# Mutating a minibinder against Exoribonuclease R

The target is Exoribonuclease R from Bacillota, possibly a single domain of it.

Target sequence: MQAVLNATEARKNWSEFIDDVAQNKPQFISRNNRDPFLSINMNQTKVILSKHTFNFEYEIEEDDTVTAGLEGFDLFVNAETKEQAIRELAIELVEYATEYYDNIQLYYNAPNRRDHLPFVLNVLLQEDLDGVINLIDADK

Starting binder sequence: MKTLKERVRSQFELYIYRAEVEGDRKLLAFIAQAKADGVDARELARNGTAKEQVKFVRAARRA

Computed backbone of the complex, before any changes:
């Protein structure tokens, strides 16, 4: 069993702790042997989260506009084209993920939203909107 | 299995439930303001176009 560092040890040896994590050694930490957590660098986190992507769904309306959403999420848009709908959904995802994260206790404990967390984190770790667009699987 | 339009309507009904039954003050204020602007939420959920319904649901989520 891997030893769990306490928070005091991590603070005392902060530079070494950061270097270990940055060099791909995740670190297990706890406070008073309670509520342990794992520190993982961003590249490893991206691998862990990589399959948390979104399934695009759409319908063509009588006026030829596109109504679209993402499977398992309550995000919807109406746009003139499929491509514009995907971009608008990516914007909606960034807004939702930011709100979720900024109000984590509200969203994580809400009915049917707990399982959104890995998807939310995957959105938040993207560098720009194009990265979020690439998480939306539309016919590929 | 719910269609996309049925899912939009279900989200509408959830916001109405939260406002009227659970007393969510932000959603009540949003619905009241929409009605003052000529948009009846219940009528829109029942009879609105998909474009109108999606627009309302997006706005309600941001309230």
């Amino acid at each position: 069993m891997q030893a769990v560092l306490n928070a005091t040890e991590a603070r005392k040896n902060w530079s070494e702790f950061i270097d270990d994590v940055a060099q791909n050694k995740p670190q297990f930490i706890s406070r008073n042997n309670r509520d342990p957590f794992l520190s993982i660098n961003m590249n490893q986190t991206k691998v862990i989260l990589s399959k948390h992507t979104f399934n695009f769904e759409y319908e063509i309306e009588e006026d030829d506009t596109v109504t679209a959403g993402l499977e398992g999420f309550d995000l919807f848009v109406n746009a003139e084209t499929k491509e514009q709908a995907i971009r608008e959904l990516a914007i909606e995802l960034v807004e939702y993920a930011t709100e979720y994260y900024d109000n984590i206790q509200l969203y994580y404990n809400a009915p049917n939203r707990r399982d959104h967390l890995p998807f939310v984190l995957n959105v938040l770790l993207q560098e720009d909107l194009d990265g979020v667009i690439n998480l939306i699987d539309a016919d590929k | 299995m719910k269609t996309l339009k049925e899912r939009v309507r279900s989200q509408f009904e959830l916001y109405i439930y939260r406002a009227e039954v659970e007393g969510d003050r932000k959603l009540l204020a949003f619905i009241a303001q929409a009605k003052a602007d000529g948009v009846d939420a219940r009528e829109l959920a029942r009879n609105g176009t998909a474009k109108e319904q999606v627009k309302f649901v997006r706005a309600a989520r941001r309230a």

All structures here are computed rather than measured, so read every effect on binding as a prediction.

## V8I

Val8, in the binder's first helix, rests against target Phe76. Does V8I make the binder stickier?

Prediction: Yes, stickier. Ile8 still meets Phe76, and binder Lys5 gains a salt bridge to target Glu59. The extra carbon may fit the aromatic ring more snugly. This mutant becomes the working design.

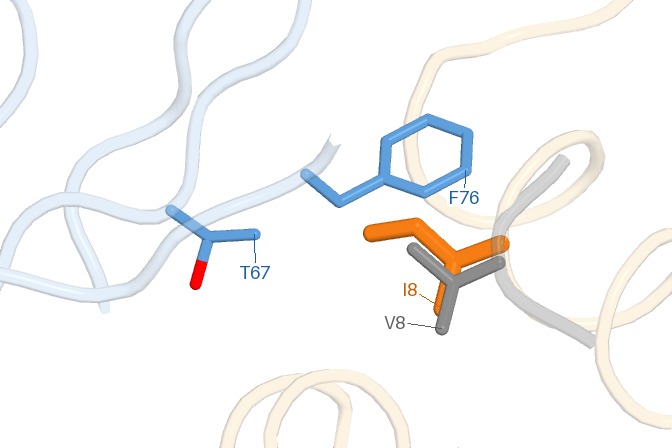
V8I beside target Thr67 and Phe76, with the old side chain gray, the new one orange and target residues blue. The close-ups each come from a single predicted structure, whose polar contacts are dashed; the text follows the consensus of the predictions, so the two can differ.

## R62H

Binder Arg62, in helix 4, forms salt bridges with target Glu92 and Glu95. Is the R62H mutant likely to gain or lose affinity?

Prediction: Likely neither. His62 hydrogen-bonds to the same glutamates, which suggests that a full positive charge is optional here. The working design keeps Arg62.

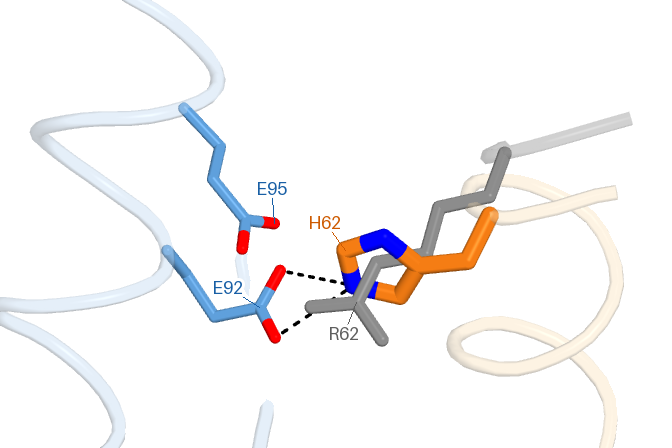
R62H with target Glu92 and Glu95.

## S10D

Ser10, in binder helix 1, has no lasting contact with the target. Would S10D hurt the binder's grip?

Prediction: No, binding should hold steady. Asp10 also stays clear of the target, probably explaining the tolerance. Binder Arg61 gains a salt bridge to target Glu95, but the mutation is not kept.

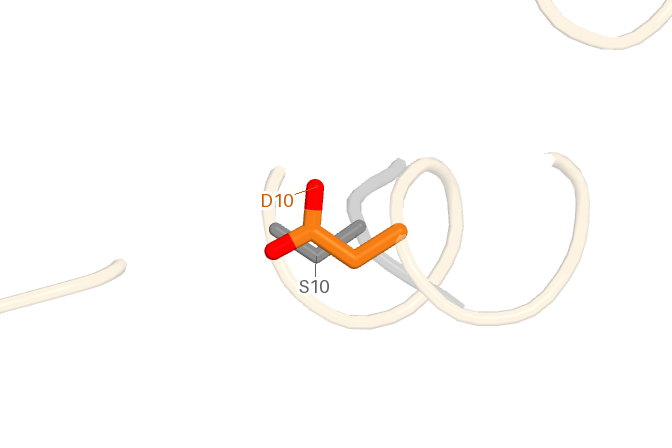
S10D, with no target residue near enough to draw.

## Q11A and I31V

Binder Gln11, in helix 1, lies against target Asp74 and Phe76 and hydrogen-bonds to the aspartate. Binder Ile31, in helix 2, is off the interface. Should you worry that Q11A with I31V might wreck binding?

Prediction: No, the pair seems to leave binding alone. Ala11 retains only Phe76, and Val31 makes no stable contact, so the link to Asp74 appears dispensable. Neither mutation is carried forward.

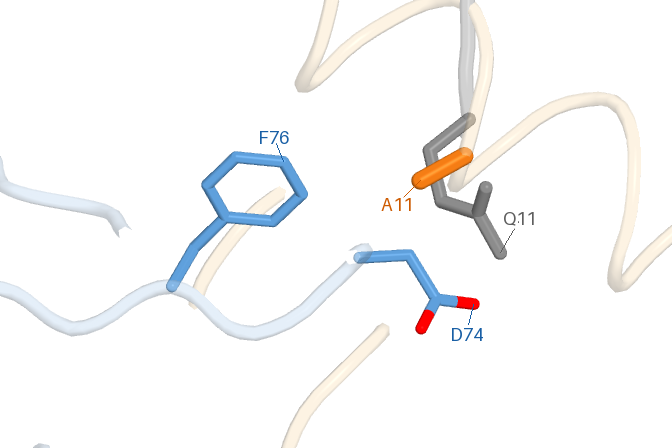
Q11A with target Asp74 and Phe76.

## L4V and R58K

In helix 1, binder Leu4 nestles among target Tyr58, Glu59, Thr67, Ala68 and Phe76. In helix 4, binder Arg58 lies on target Phe76 and Val77 and forms salt bridges with Glu88 and Glu92. With L4V and R58K, would the binder hold on more firmly?

Prediction: No, about as firmly as before. Val4 keeps those neighbors, adding target Glu57 and a backbone hydrogen bond to Glu59, while Lys58 engages only Glu92. Binder Thr3 and Lys5 gain hydrogen bonds to Glu59, but binder Lys5 and Lys51 each lose a salt bridge. Gains and losses may cancel. The working design is unchanged.

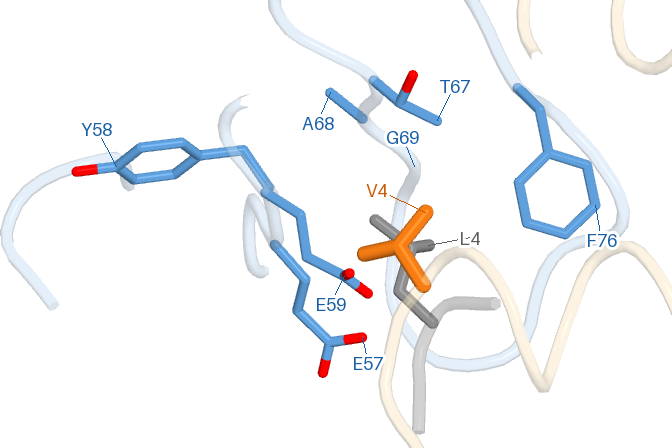
L4V among target Glu57, Tyr58, Glu59, Thr67 and Phe76.

## L4K and R62L

Binder Leu4 sits against the target's strands, while binder Arg62 pairs with target Glu92 and Glu95. Do L4K and R62L together make the binder stickier?

Prediction: No, far less sticky. Lys4 touches only target Glu57, and Leu62 has no stable partner. The binder shifts, and its Lys5 loses a salt bridge and its Arg7 its hydrogen bonds to the target backbone. A charge may suit leucine's niche poorly, although this pair cannot separate the two effects. Both mutations are dropped.

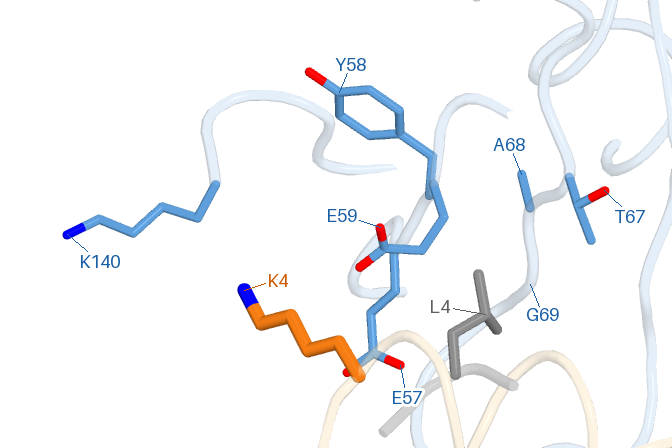
L4K with target Glu57, Tyr58, Glu59 and Thr67.

## L28K and A59G

Neither binder Leu28, in helix 2, nor Ala59, in helix 4, consistently touches the target. Is a mutant with L28K and A59G likely to gain or lose affinity?

Prediction: Likely to gain affinity. The new residues also lack stable partners, so contacts do not explain the gain, and neither mutation can be credited alone. Both join V8I in the working design.

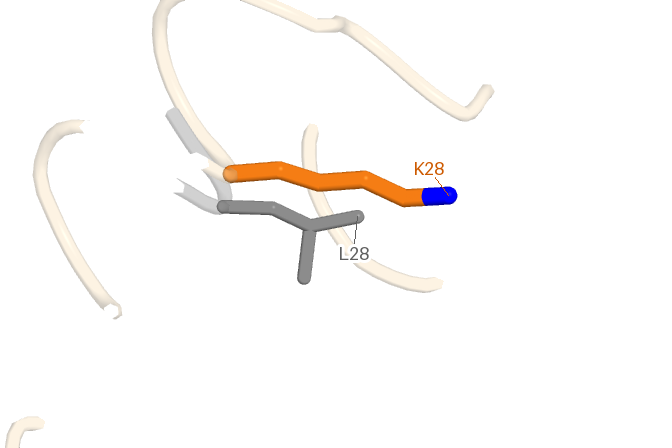
L28K, with no target residue within drawing distance.

## K5L and R58M

Binder Lys5, in helix 1, forms salt bridges with target Glu59 and Glu61. Binder Arg58 does so with Glu88 and Glu92 while covering Phe76 and Val77. Would K5L with R58M hurt the grip?

Prediction: Yes, it would greatly weaken binding. Leu5 touches Glu59 and Met58 touches Phe76 and Glu92, but neither can form salt bridges. Removing two positive charges facing an acidic surface is the likely cause, with each one's share unknown. Neither mutation is kept.

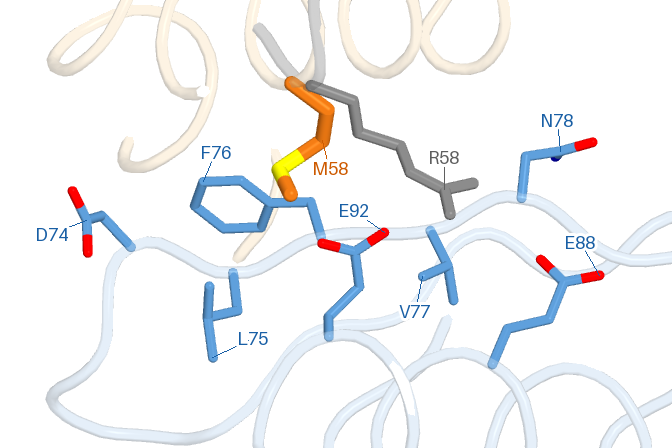
R58M with target Phe76, Val77, Glu88 and Glu92.

## F12I

Phe12, in binder helix 1, makes no sustained target contact. Is there reason to fear that F12I might wreck binding?

Prediction: No, it should enhance it. Ile12 stays off the target too, but binder Val57 now reaches target Phe76. The smaller side chain may let the binder's helices settle differently. F12I enters the working design.

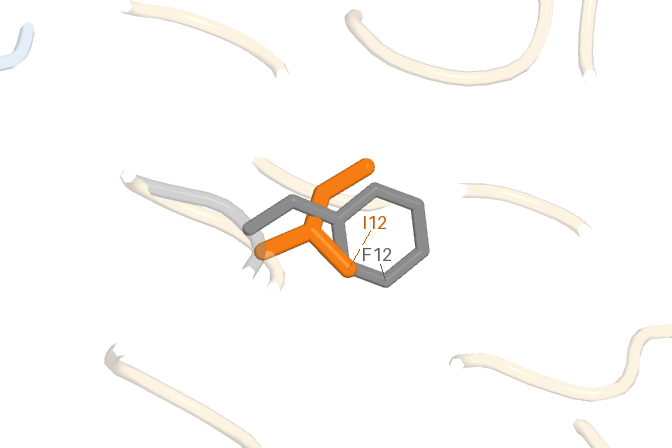
F12I, with no target residue close enough to show.

## L4S and Y15R

Binder Leu4 now contacts target Tyr58, Thr67, Ala68 and Phe76. Further along the same helix, Tyr15 just grazes target Asp74. With L4S and Y15R, would the binder hold on more firmly?

Prediction: No, much less firmly. Ser4 trades that packing for backbone hydrogen bonds with target Glu57 and Glu59. Arg15 forms a salt bridge with Asp74 but lies near target Arg113. Lost nonpolar contact and charge repulsion could both contribute. The working design stays as it is.

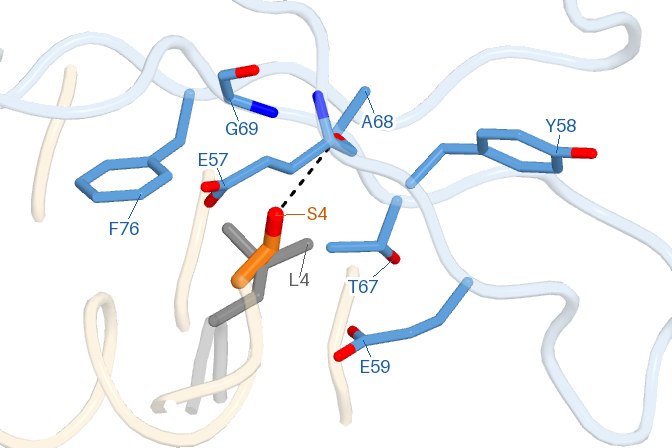
L4S with target Glu57, Tyr58, Glu59 and Phe76.

## L4R

Binder Leu4 offers a purely nonpolar side chain to target Tyr58, Thr67, Ala68 and Phe76. Does L4R make the binder stickier?

Prediction: No, far less sticky. Arg4 keeps these neighbors, hydrogen-bonds to the target backbone and forms a salt bridge with target Glu59, but binder Lys5 loses its bridges to Glu59 and Glu61. Arginine may displace Lys5 and pay a price for partly burying its charge. Leu4 stays.

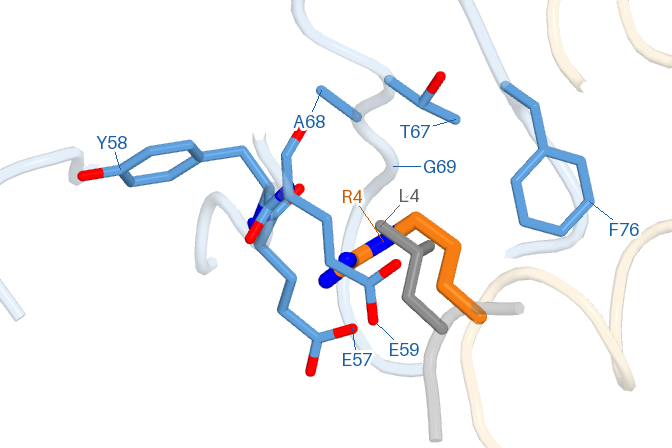
L4R with target Glu57, Tyr58, Glu59 and Phe76.

## L4F

The target residues around binder Leu4 include the aromatic Tyr58 and Phe76. Is the L4F mutant likely to gain or lose affinity?

Prediction: Likely to lose a great deal. Phe4 adds target Glu57, Glu59 and Gly69 but leaves Tyr58, and binder Arg7 and Gln11 both lose touch with Phe76. The ring is probably too bulky for this spot, so being hydrophobic seems insufficient. The mutation is dropped.

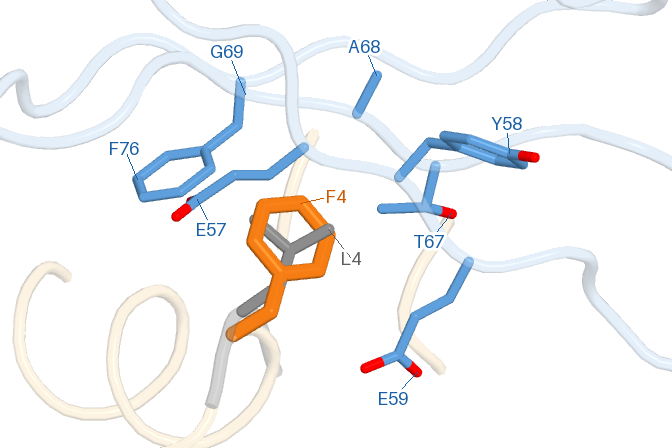
L4F with target Tyr58, Gly69 and Phe76.

## L4F and R62N

Binder Leu4 lies beside target Phe76, and binder Arg62 pairs with Glu92 and Glu95 on a target helix. Would combining L4F with R62N hurt the grip?

Prediction: Yes, it would weaken binding sharply. Phe4 again costs binder Arg7 and Gln11 their contact with Phe76, and Asn62 holds neither glutamate. Since L4F alone does similar damage, it is probably enough to explain the loss. Neither mutation is adopted.

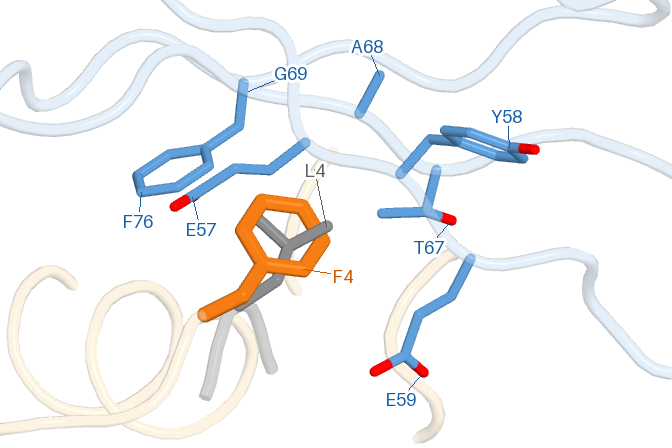
L4F with target Glu57, Thr67, Ala68 and Phe76.

## R7D

Binder Arg7, in helix 1, forms a salt bridge with target Glu57, hydrogen-bonds to the backbone of Leu70 and Phe73, and leans on Phe76. Should you worry about what R7D does to binding?

Prediction: Yes, binding is expected to worsen. Asp7 still touches Phe76, but loses the polar bonds and puts a negative charge near Glu57. Both changes plausibly count against it. The working design retains Arg7.

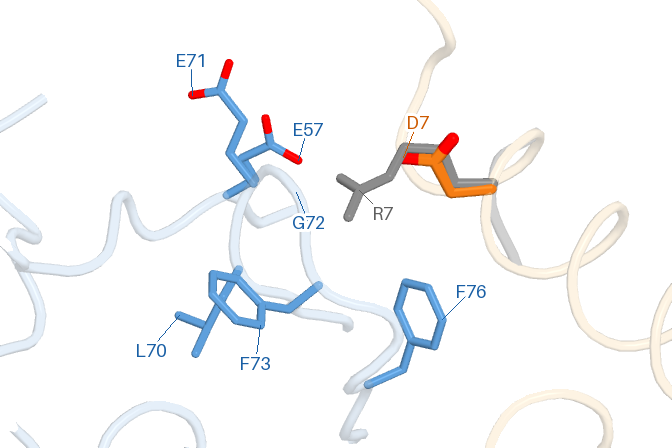
R7D with target Glu57, Leu70, Phe73 and Phe76.

## R62N

Near the binder's C-terminus, Arg62 bridges target Glu92 and Glu95. With R62N alone, would the binder hold on more firmly?

Prediction: No, about as firmly as before. Asn62 gives up both salt bridges at little apparent cost, perhaps because binder Arg58 and Arg61 still serve this acidic patch. That supports L4F as the harmful half of the earlier pair. R62N is not kept.

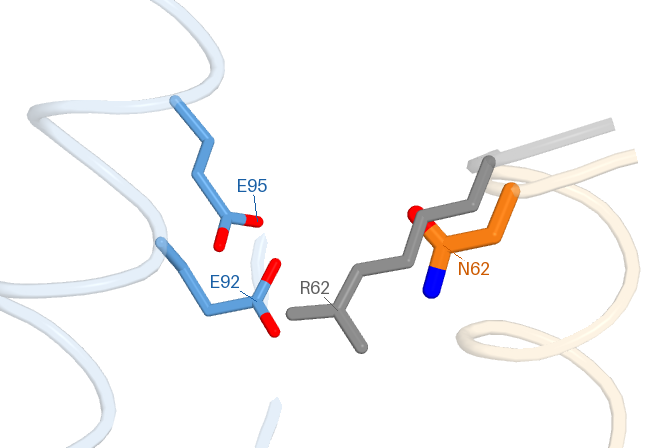
R62N with target Glu92 and Glu95.

## L4V

Binder Leu4 spans target Tyr58, Thr67, Ala68 and Phe76. Does L4V by itself make the binder stickier?

Prediction: No, less sticky. Val4 gains target Glu57 and a backbone hydrogen bond to Glu59 but loses Tyr58, and binder Lys5 loses its salt bridge to Glu59. Valine may fill the space less well. It appears tolerated alongside R58K in an earlier working design, so its cost may depend on the surrounding sequence. Leu4 remains.

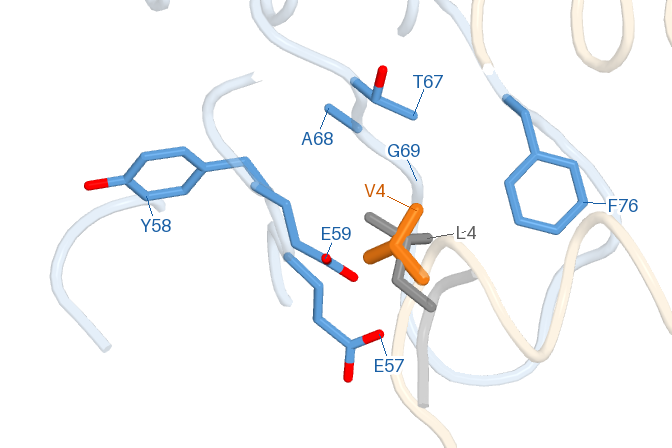
L4V with target Glu57, Tyr58, Glu59 and Phe76.

## R7L and V57Y

Binder Arg7 bonds to target Glu57, Leu70 and Phe73, and shares Phe76 with binder Val57 in helix 4. Is a mutant with R7L and V57Y likely to gain or lose affinity?

Prediction: Likely to lose it heavily. Leu7 keeps only Phe76. Tyr57 meets target Leu75 and Phe76 and hydrogen-bonds to the backbone of Asp74, while binder Leu4 and Lys5 lose target Thr67 and Glu59, respectively. The missing arginine bonds probably matter, as with R7D, though the bulky tyrosine may also contribute. Both mutations are set aside.

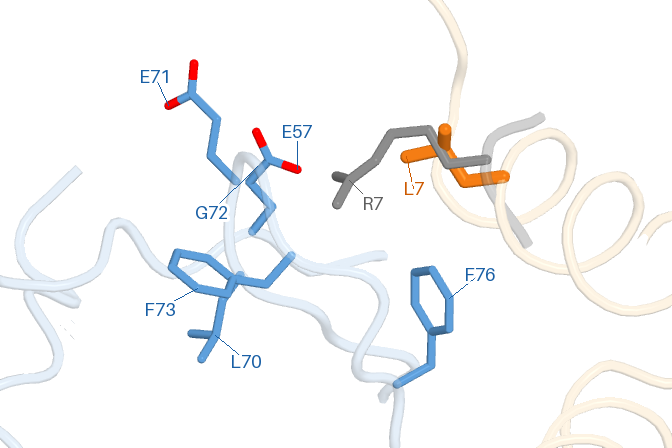
R7L with target Glu57, Leu70, Phe73 and Phe76.

## K51F

Binder Lys51, in helix 4, rests against target Asn78. Would K51F hurt the grip?

Prediction: Yes, it would weaken binding. Phe51 only brushes Asn78, binder Lys5 loses its salt bridge to target Glu59, and binder Arg58 leaves target Val77. A flexible, positive side chain may suit this polar spot near target Asp63 better than a rigid ring does. Lys51 stays.

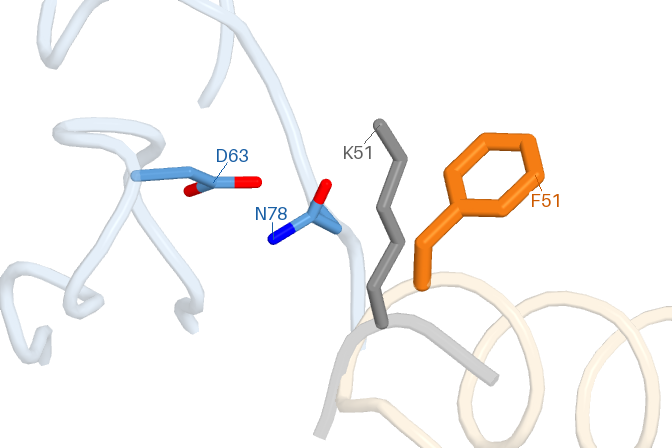
K51F with target Asp63 and Asn78.

## The resulting design

The best design of the series carries V8I, F12I, L28K and A59G. It is predicted to bind far better than the starting binder, and its interface is modeled with confidence.

Final binder sequence: MKTLKERIRSQIELYIYRAEVEGDRKLKAFIAQAKADGVDARELARNGTAKEQVKFVRGARRA

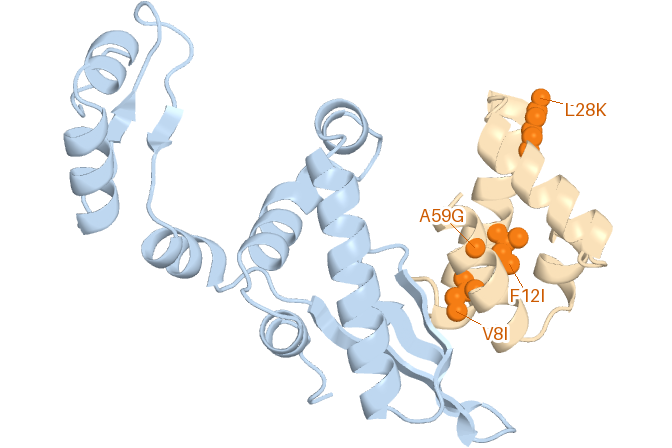
The final complex, with the target pale blue, the binder pale orange and side chains that differ from the start as orange spheres.

## What this target wants from a binder

The predictions favor a binder whose helices 1 and 4 cover target Phe76 with nonpolar surface and meet the surrounding glutamates with positive charges.

In binder helix 1, position 4 does best with leucine. Arginine and phenylalanine fare far worse, as do pairs containing lysine or serine, and valine is at best tolerated. Position 8 prefers isoleucine to valine. Position 7 favors arginine, which combines a salt bridge, hydrogen bonds to the target backbone and packing, and lysine at position 5 complements target Glu59 and Glu61.

In binder helix 4, Val54 and Val57 add nonpolar contact with Phe76, Arg58 and Arg61 face the target's acidic helix, and position 51 prefers lysine to phenylalanine. Position 62 is forgiving, accepting histidine or asparagine. Away from the interface, the models favor binder Ile12 and the pair Lys28 and Gly59.

The changes to avoid, on these predictions, are charge or aromatic bulk at binder position 4, an acidic residue at position 7, and removing the positive charges at positions 5 and 58 together.